# Reviewing a minibinder for a bacterial putative pre-16S rRNA nuclease

Target nuclease: MRLMGLDVGDKRIGVALSDEGAIIATPKETLERRGNRKDIAHLLELARIEDVAEILVGMPLSLDGSEGPQAKKIGRFIEALREATELTVTTWDERFTTVGAERALLEADMSRAKRKQTIDKVAAALILQGYLDSRST

Starting binder, 80 residues: SPGVERKLNLLPSTAIGYNIALIMAEETKDPKVKKELEKLKDELYELAKSAKKIDPNDPEAIDKGFERLFEIMDKVKKLQ

The predicted pose of the binder on its target:
Amino acid sequence: MRLMGLDVGDKRIGVALSDEGAIIATPKETLERRGNRKDIAHLLELARIEDVAEILVGMPLSLDGSEGPQAKKIGRFIEALREATELTVTTWDERFTTVGAERALLEADMSRAKRKQTIDKVAAALILQGYLDSRST
Amino acid sequence: SPGVERKLNLLPSTAIGYNIALIMAEETKDPKVKKELEKLKDELYELAKSAKKIDPNDPEAIDKGFERLFEIMDKVKKLQ
């Protein structure tokens, strides 16, 4: 079964998929926002095509666990998503996602200014990967 | 637990390595380089599978996991 991971932003939604073994998350696409209803319809069609069993949405909580304005917007997106599908929709705390990413990029010695560009491309995959990895401790 | 923390560092590091190899393979126009990157990507996937099974109380197994990761990523870096 595949999982889908979402990095919901104001202008774009980053979309990642796991492999069928749920071992590694990879970036799938970046969706330009057209409003929750249209965005959710697109994501659910992609989930159907890719045989997704679960959708994970990153939640950008403050370090103390409180919800800021962005977290509240994402909460409304999640409510709309849950109303539109019977798939399991899980929230995942983004505070625990990024620890390994910069380290792995530094160890890869990306000698160009590609580190930020690479992180931006894989942001949704990093969120999903944190969830996948938490299940194997 | 220091072993659990080290294992939790190995897992995301391996996944990022996989994604770096994947992105580079998709971007390169040299079919020989693309084929080698796909091989290294597959090696990273296998490392990710085995790393999930590592006993966090076995520091030698964790160390060997990192050694394998660095070996693969050295090869990926040479293909840039």

The site combined the target's helices from Val99 to Ser136 with a loop and strand from Asp19 to Pro27. Binder helix 1 ran across it, helix 2 lay by target Ile23 and Ile24, and helix 3 by target Glu107 to Asp109. All structures and binding outcomes here were computed, not measured. Each variant was compared with its parent, the best design up to then, and all mutations are in the binder.

## The Ile24 loop and adjoining strand

The combination L11F, A48Q and F70K was computed to be unfavorable. Phe11 kept leucine's contact with target Asp133, and Gln48 added a hydrogen bond to that residue, but Lys70 lacked phenylalanine's contact with target Glu107. The new bond evidently did not offset the combined cost.

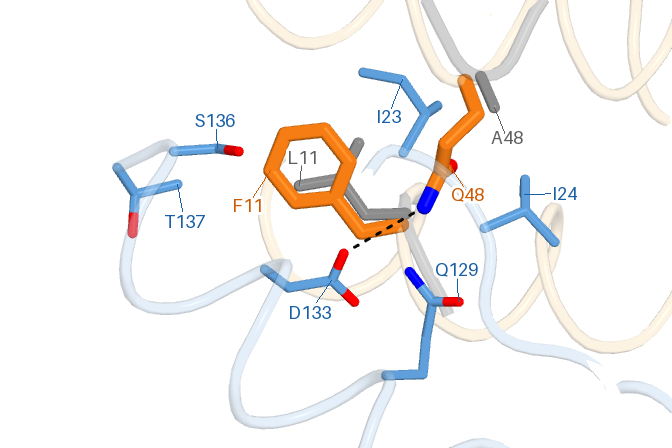
A48Q and L11F near target Ile24 and Asp133, with old side chains gray, new ones orange and target residues blue. Here and below, any dashes link polar atoms that lie close in one sampled model; the text goes by what most predictions agree on, which may be fewer bonds.

With A15T and N19L, predicted affinity fell sharply, and no reliable binding pose emerged. Binder Ala15 had rested against target Gln129, while binder Asn19 hydrogen-bonded to the backbone of target Ala25. Leucine's side chain cannot make that bond, and threonine may have crowded the alanine's site.

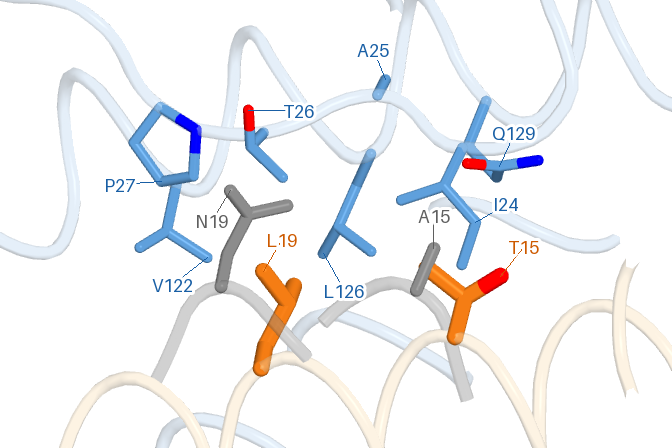
N19L and A15T beside target Ala25, Thr26 and Gln129.

A15V with K52S brought a large predicted loss, again without a dependable pose. Serine could not replace binder Lys52's salt bridge to target Asp133, and valine put a branched side chain where alanine had met target Gln129. Either could have contributed.

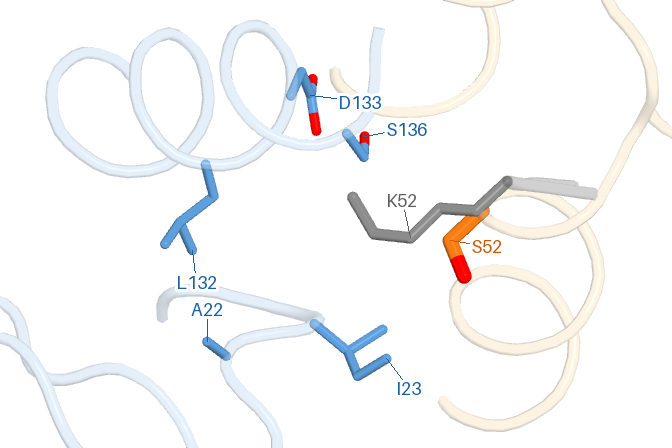
K52S near target Ile23, Asp133 and Ser136.

## The helix from Gly100 to Ala108

S13A and K77D left predicted affinity about level. Ala13 settled against target Ala104, which serine had only grazed, while Asp77 gave up lysine's contacts with target Ala108 and Asp109. The binder shifted and traded contacts elsewhere, and neither mutation was kept.

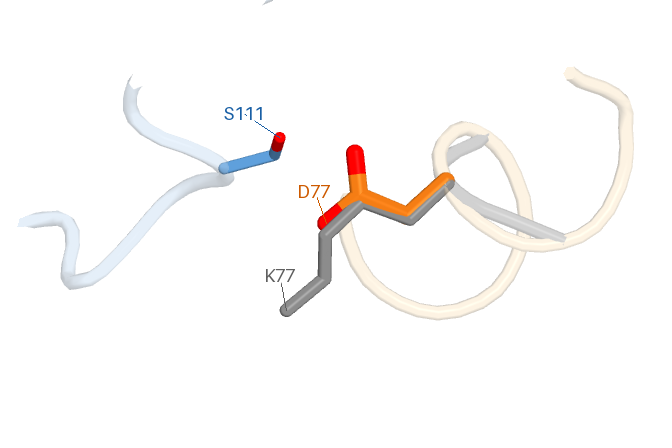
K77D near target Ser111, with the old binder laid onto the new pose.

P12M and L69F gave a predicted gain, and this variant became the parent. Met12 kept proline's contact with target Gly100 and reached Gln129 as well. Phe69 met target Ala104, where leucine had made no lasting contact. Both plausibly covered surface left open by small target residues, though their effects were not separated.

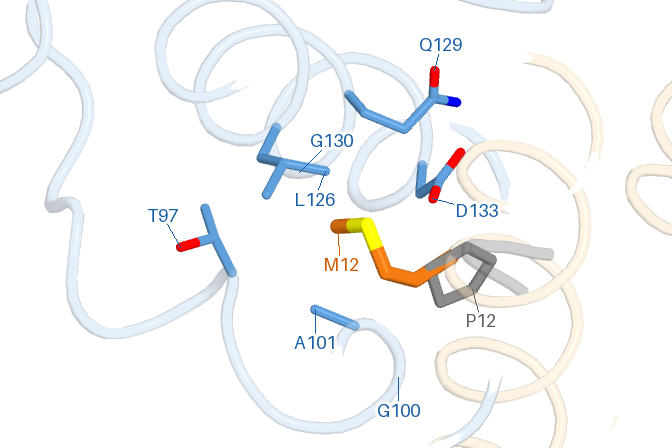
P12M among target Gly100, Ala101 and Gln129.

The predicted effect of A15V, I20V and F70L was strongly negative, and the binder could not be placed with confidence. Binder Ile20 had touched target Leu105, Ala108 and Met110, and binder Phe70 had touched Glu107. Both were shortened, while position 15 was again enlarged, leaving several possible causes.

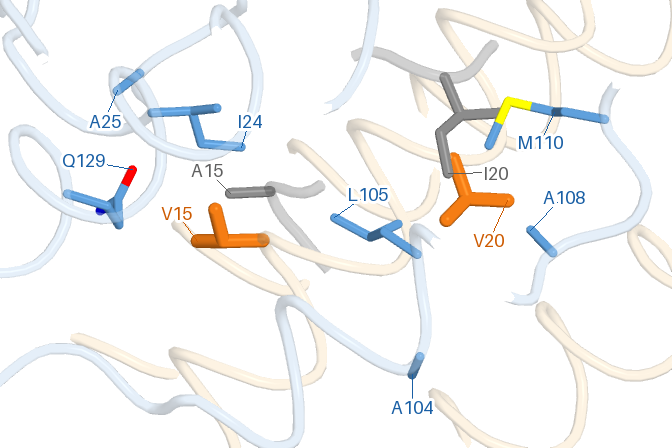
I20V and A15V near target Leu105, Met110 and Gln129.

Predicted affinity rose with N9D and S13A, and both were carried forward. Asp9 only brushed target Thr98, where asparagine had no stable contact, and Ala13 remained as marginal as serine. These contacts do not explain the gain, though a negative charge near target Arg103 may have helped.

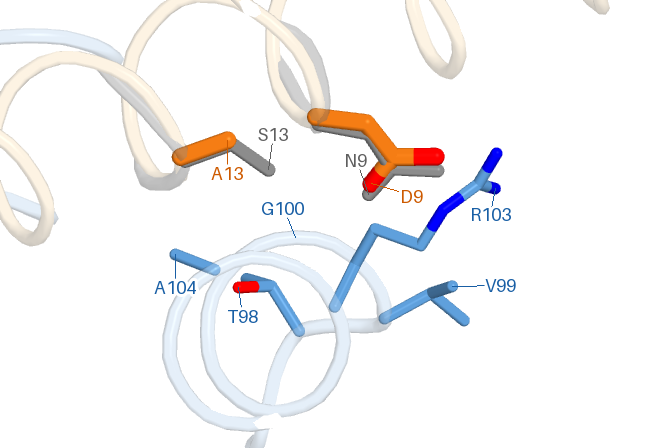
N9D and S13A near target Thr98, Arg103 and Ala104.

I16V, K52T and F70S together were computed to be favorable and formed the next parent. Val16 retained target Ala101 and Leu105, exchanging Leu126 for Ala104. Ser70 replaced a packing contact with a hydrogen bond to target Glu107, a natural partner for a hydroxyl. Thr52 largely withdrew from the target, so the lysine's contacts were dispensable in this setting.

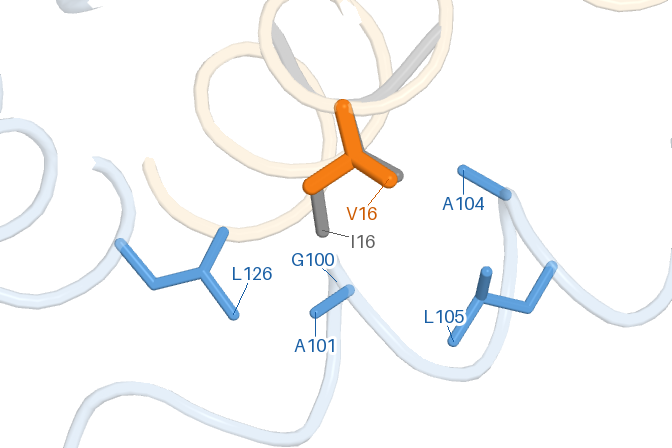
I16V among target Ala101, Ala104, Leu105 and Leu126.

## The central groove and its walls

A13N, A48Y and K77Y produced a large predicted loss. All three gained hydrogen bonds to the target: Asn13 to the Gly100 and Ala104 backbones, Tyr48 to Gln129 and Asp133, and Tyr77 to the Ala104 backbone. However, binder Ala15 lost target Ile24, and binder Ile20 lost Ala108 and Met110. The added bulk may have disturbed the close fit of helix 1.

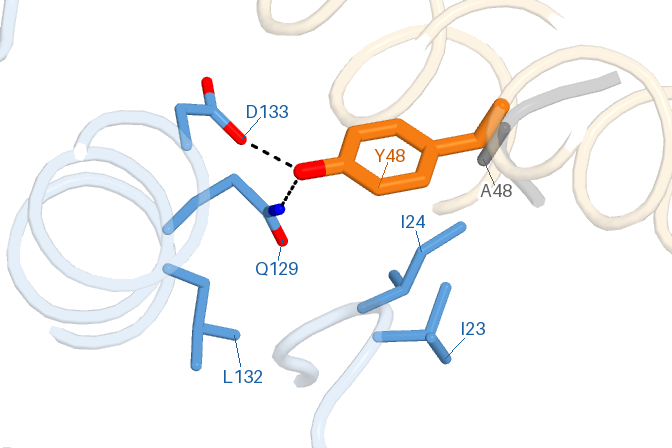
A48Y beside target Ile24, Gln129 and Asp133.

Predicted affinity dropped steeply with K7P and N19Q. Pro7 lost lysine's hydrogen bond to the target Ser136 backbone, and proline can also distort a helix. Gln19 still bonded to target Ala25 but touched Val122 instead of Thr26. Preserving that bond was therefore not enough in this variant.

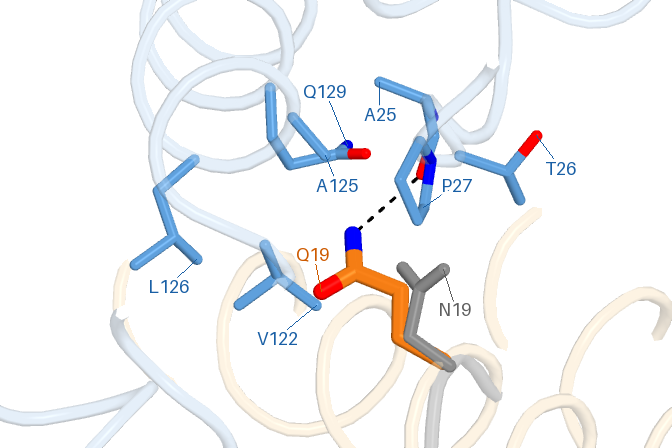
N19Q near target Ala25, Thr26 and Val122.

M12E, N19Y and E27H were computed to be highly unfavorable, with no trustworthy pose. The variant put a charge where methionine had met target Gly100, Ala101 and Gln129, and a ring in place of the backbone-bonding asparagine. It also removed the carboxylate that had paired with target Lys114 and Lys121.

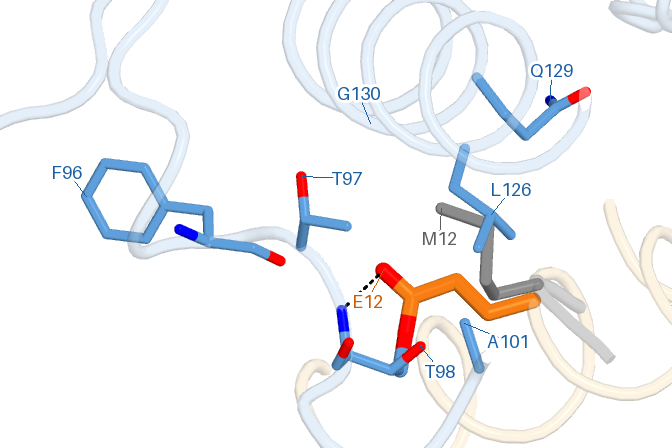
M12E near target Ala101, Leu126 and Gln129.

For A15L with V16T, the predicted effect was markedly negative. Leu15 left target Ile24 and reached Ala125 and Leu126, while Thr16 kept valine's neighbors but brought a hydroxyl into a nonpolar patch. The binder's N-terminal end lost contacts with target Ser136 and Thr137. Every enlargement of Ala15 had come with a large predicted loss, suggesting limited room, although none was tested alone.

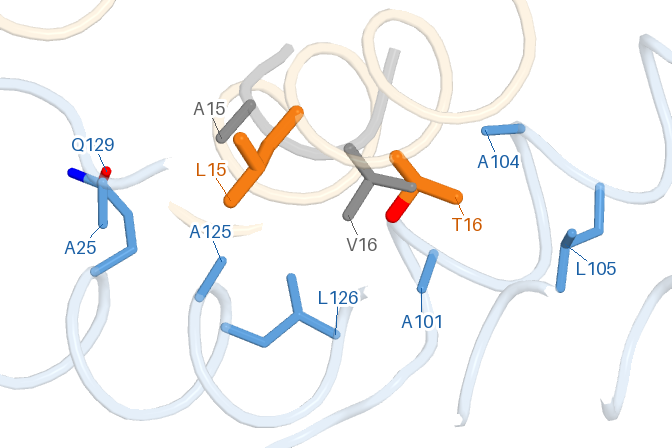
V16T and A15L among target Ala101, Leu105, Ala125 and Leu126.

## The rim and outer surface

L8R and D9E made little difference to predicted affinity, so the parent stayed. Arg8 hydrogen-bonded to target Thr137 but lost leucine's contact with Asp133, and Glu9 added a salt bridge to target Arg103. Such pairs may yield little where water competes for them.

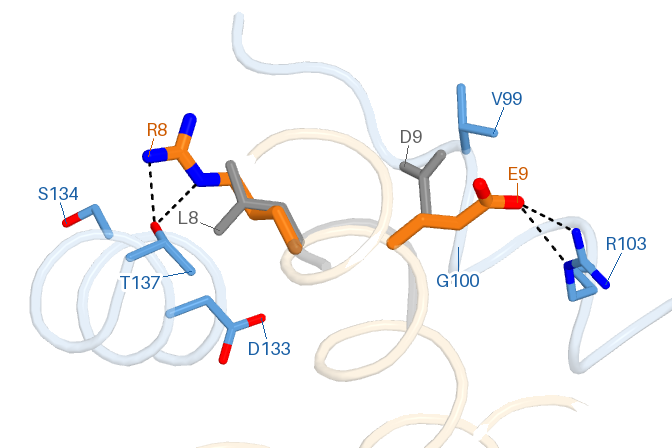
L8R and D9E near target Arg103, Asp133 and Thr137.

E36K with K78A was computed to be roughly neutral and was not adopted. Neither position engaged the target before or after, consistent with the small effect.

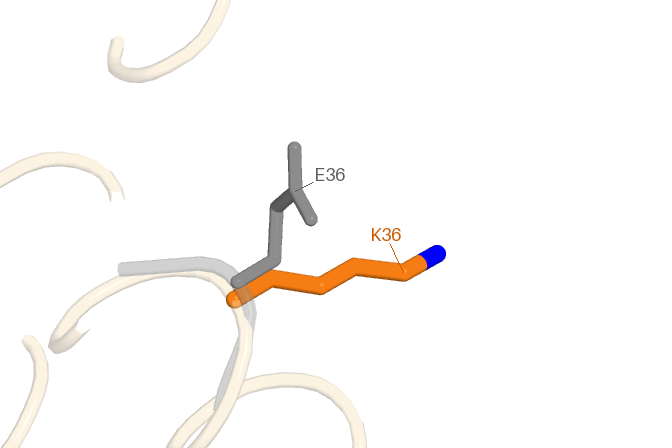
E36K, with no target residue close enough to be drawn.

Predicted affinity hardly moved with V4N and A13S, which were also set aside. Asn4 loosened valine's contact with target Thr137, whereas Ser13 hydrogen-bonded to the target Gly100 backbone and touched Arg103. Position 13 appeared to accept either small residue.

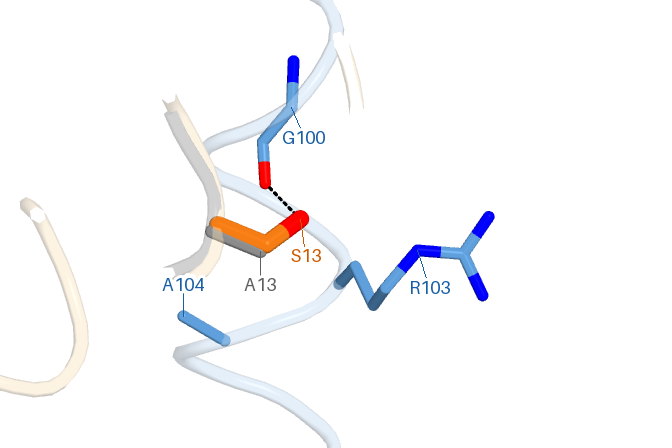
A13S beside target Gly100, Arg103 and Ala104.

## The Lys114–Lys121 patch and the Asp19 loop

A large predicted loss followed L8T, E27K and F66Y. Lys27 bonded to the target Ala108 backbone instead of forming salt bridges with Lys114 and Lys121. Thr8 kept little of leucine's contact with target Asp133 and Thr137, and Tyr66 lost target Arg103. The binder shifted, possibly in part because like charges repelled.

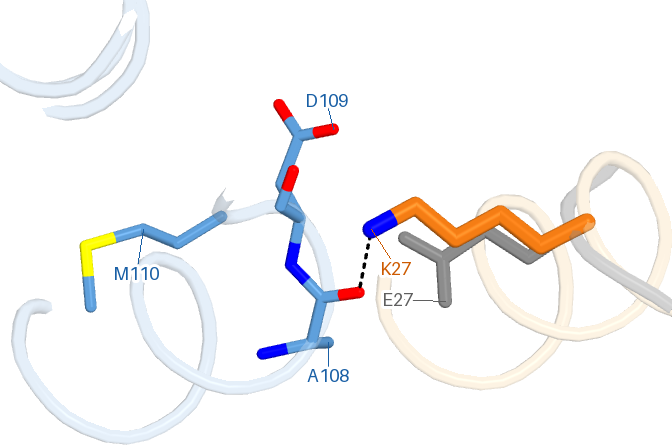
E27K near target Ala108, Asp109 and Met110, with the old binder laid onto the new pose.

With D9S, N19G and E27D, predicted affinity fell far below the parent's, and the pose was uncertain. Binder Asp9 had touched target Val99. Glycine removed the side chain that bonded to target Ala25, and Asp27 kept the charge but had less reach toward the target lysines. All four replacements of binder Asn19 had now accompanied large predicted losses, always alongside other mutations.

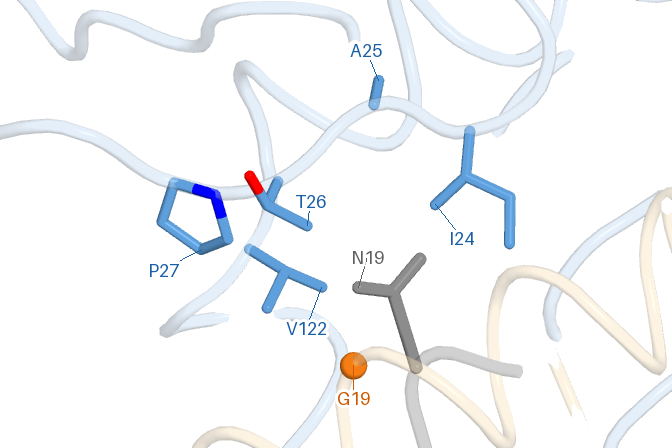
N19G beside target Ala25 and Thr26.

L11F with Y45Q had a strongly negative predicted effect and yielded no credible pose. Binder Leu11 had touched target Asp133, while binder Tyr45 had hydrogen-bonded to target Asp19 and covered Ile23 and Ile24. An earlier L11F variant had retained a pose, which makes loss of the tyrosine the likelier cause.

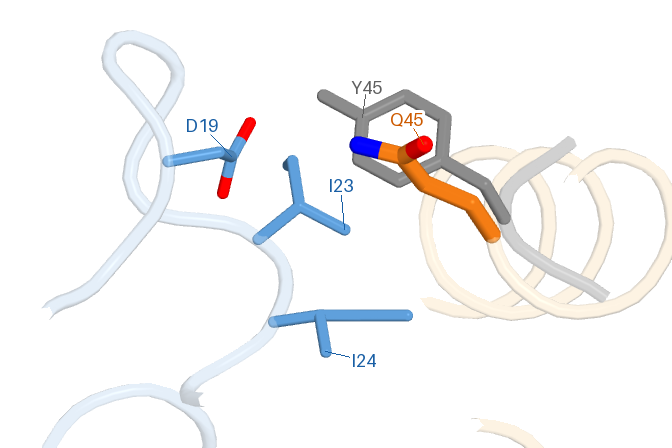
Y45Q near target Asp19, Ile23 and Ile24, with the variant laid onto the parent's pose.

## The whole interface

The best design carried N9D, P12M, S13A, I16V, K52T, L69F and F70S. Its predicted binding was far better than the starting binder's, and its interface was modelled with confidence.

Final binder: SPGVERKLDLLMATAVGYNIALIMAEETKDPKVKKELEKLKDELYELAKSATKIDPNDPEAIDKGFERFSEIMDKVKKLQ

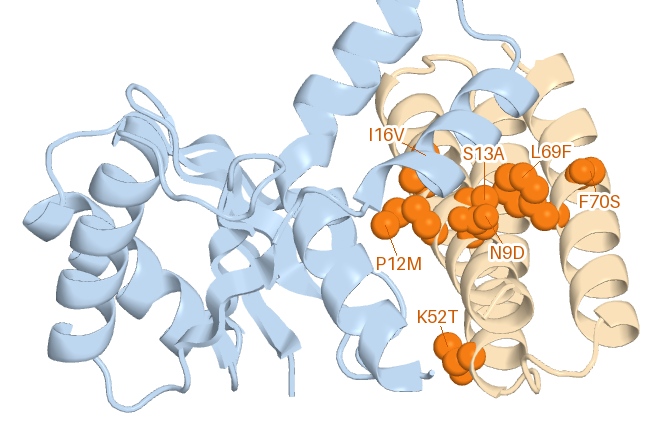
The final complex, with the target pale blue, the binder pale orange and side chains differing from the start as orange spheres.

The predictions favored a closely fitted helix 1, although mutations were always combined, so individual roles remain inferences. On the binder, they favored tiny Ala15 against target Ile24 and Gln129, Asn19 bonding to the target Ala25 backbone, and a small residue at 13. Nonpolar binder residues Met12, Val16 and Ile20 suited the target surface from Gly100 to Met110.

Around that core, the predictions favored binder Glu27 facing target Lys114 and Lys121, and binder Tyr45 supplying a ring and hydroxyl to the target's Asp19–Ile24 loop. On helix 3, the preferred design placed aromatic Phe69 over target Ala104 and polar Ser70 beside target Glu107.

They argued against enlarging binder position 15, replacing Asn19 or Tyr45, reversing the charge at 27, and adding bulk at 13 and 48 for the sake of hydrogen bonds. Extra polar contacts at the rim brought no clear predicted benefit.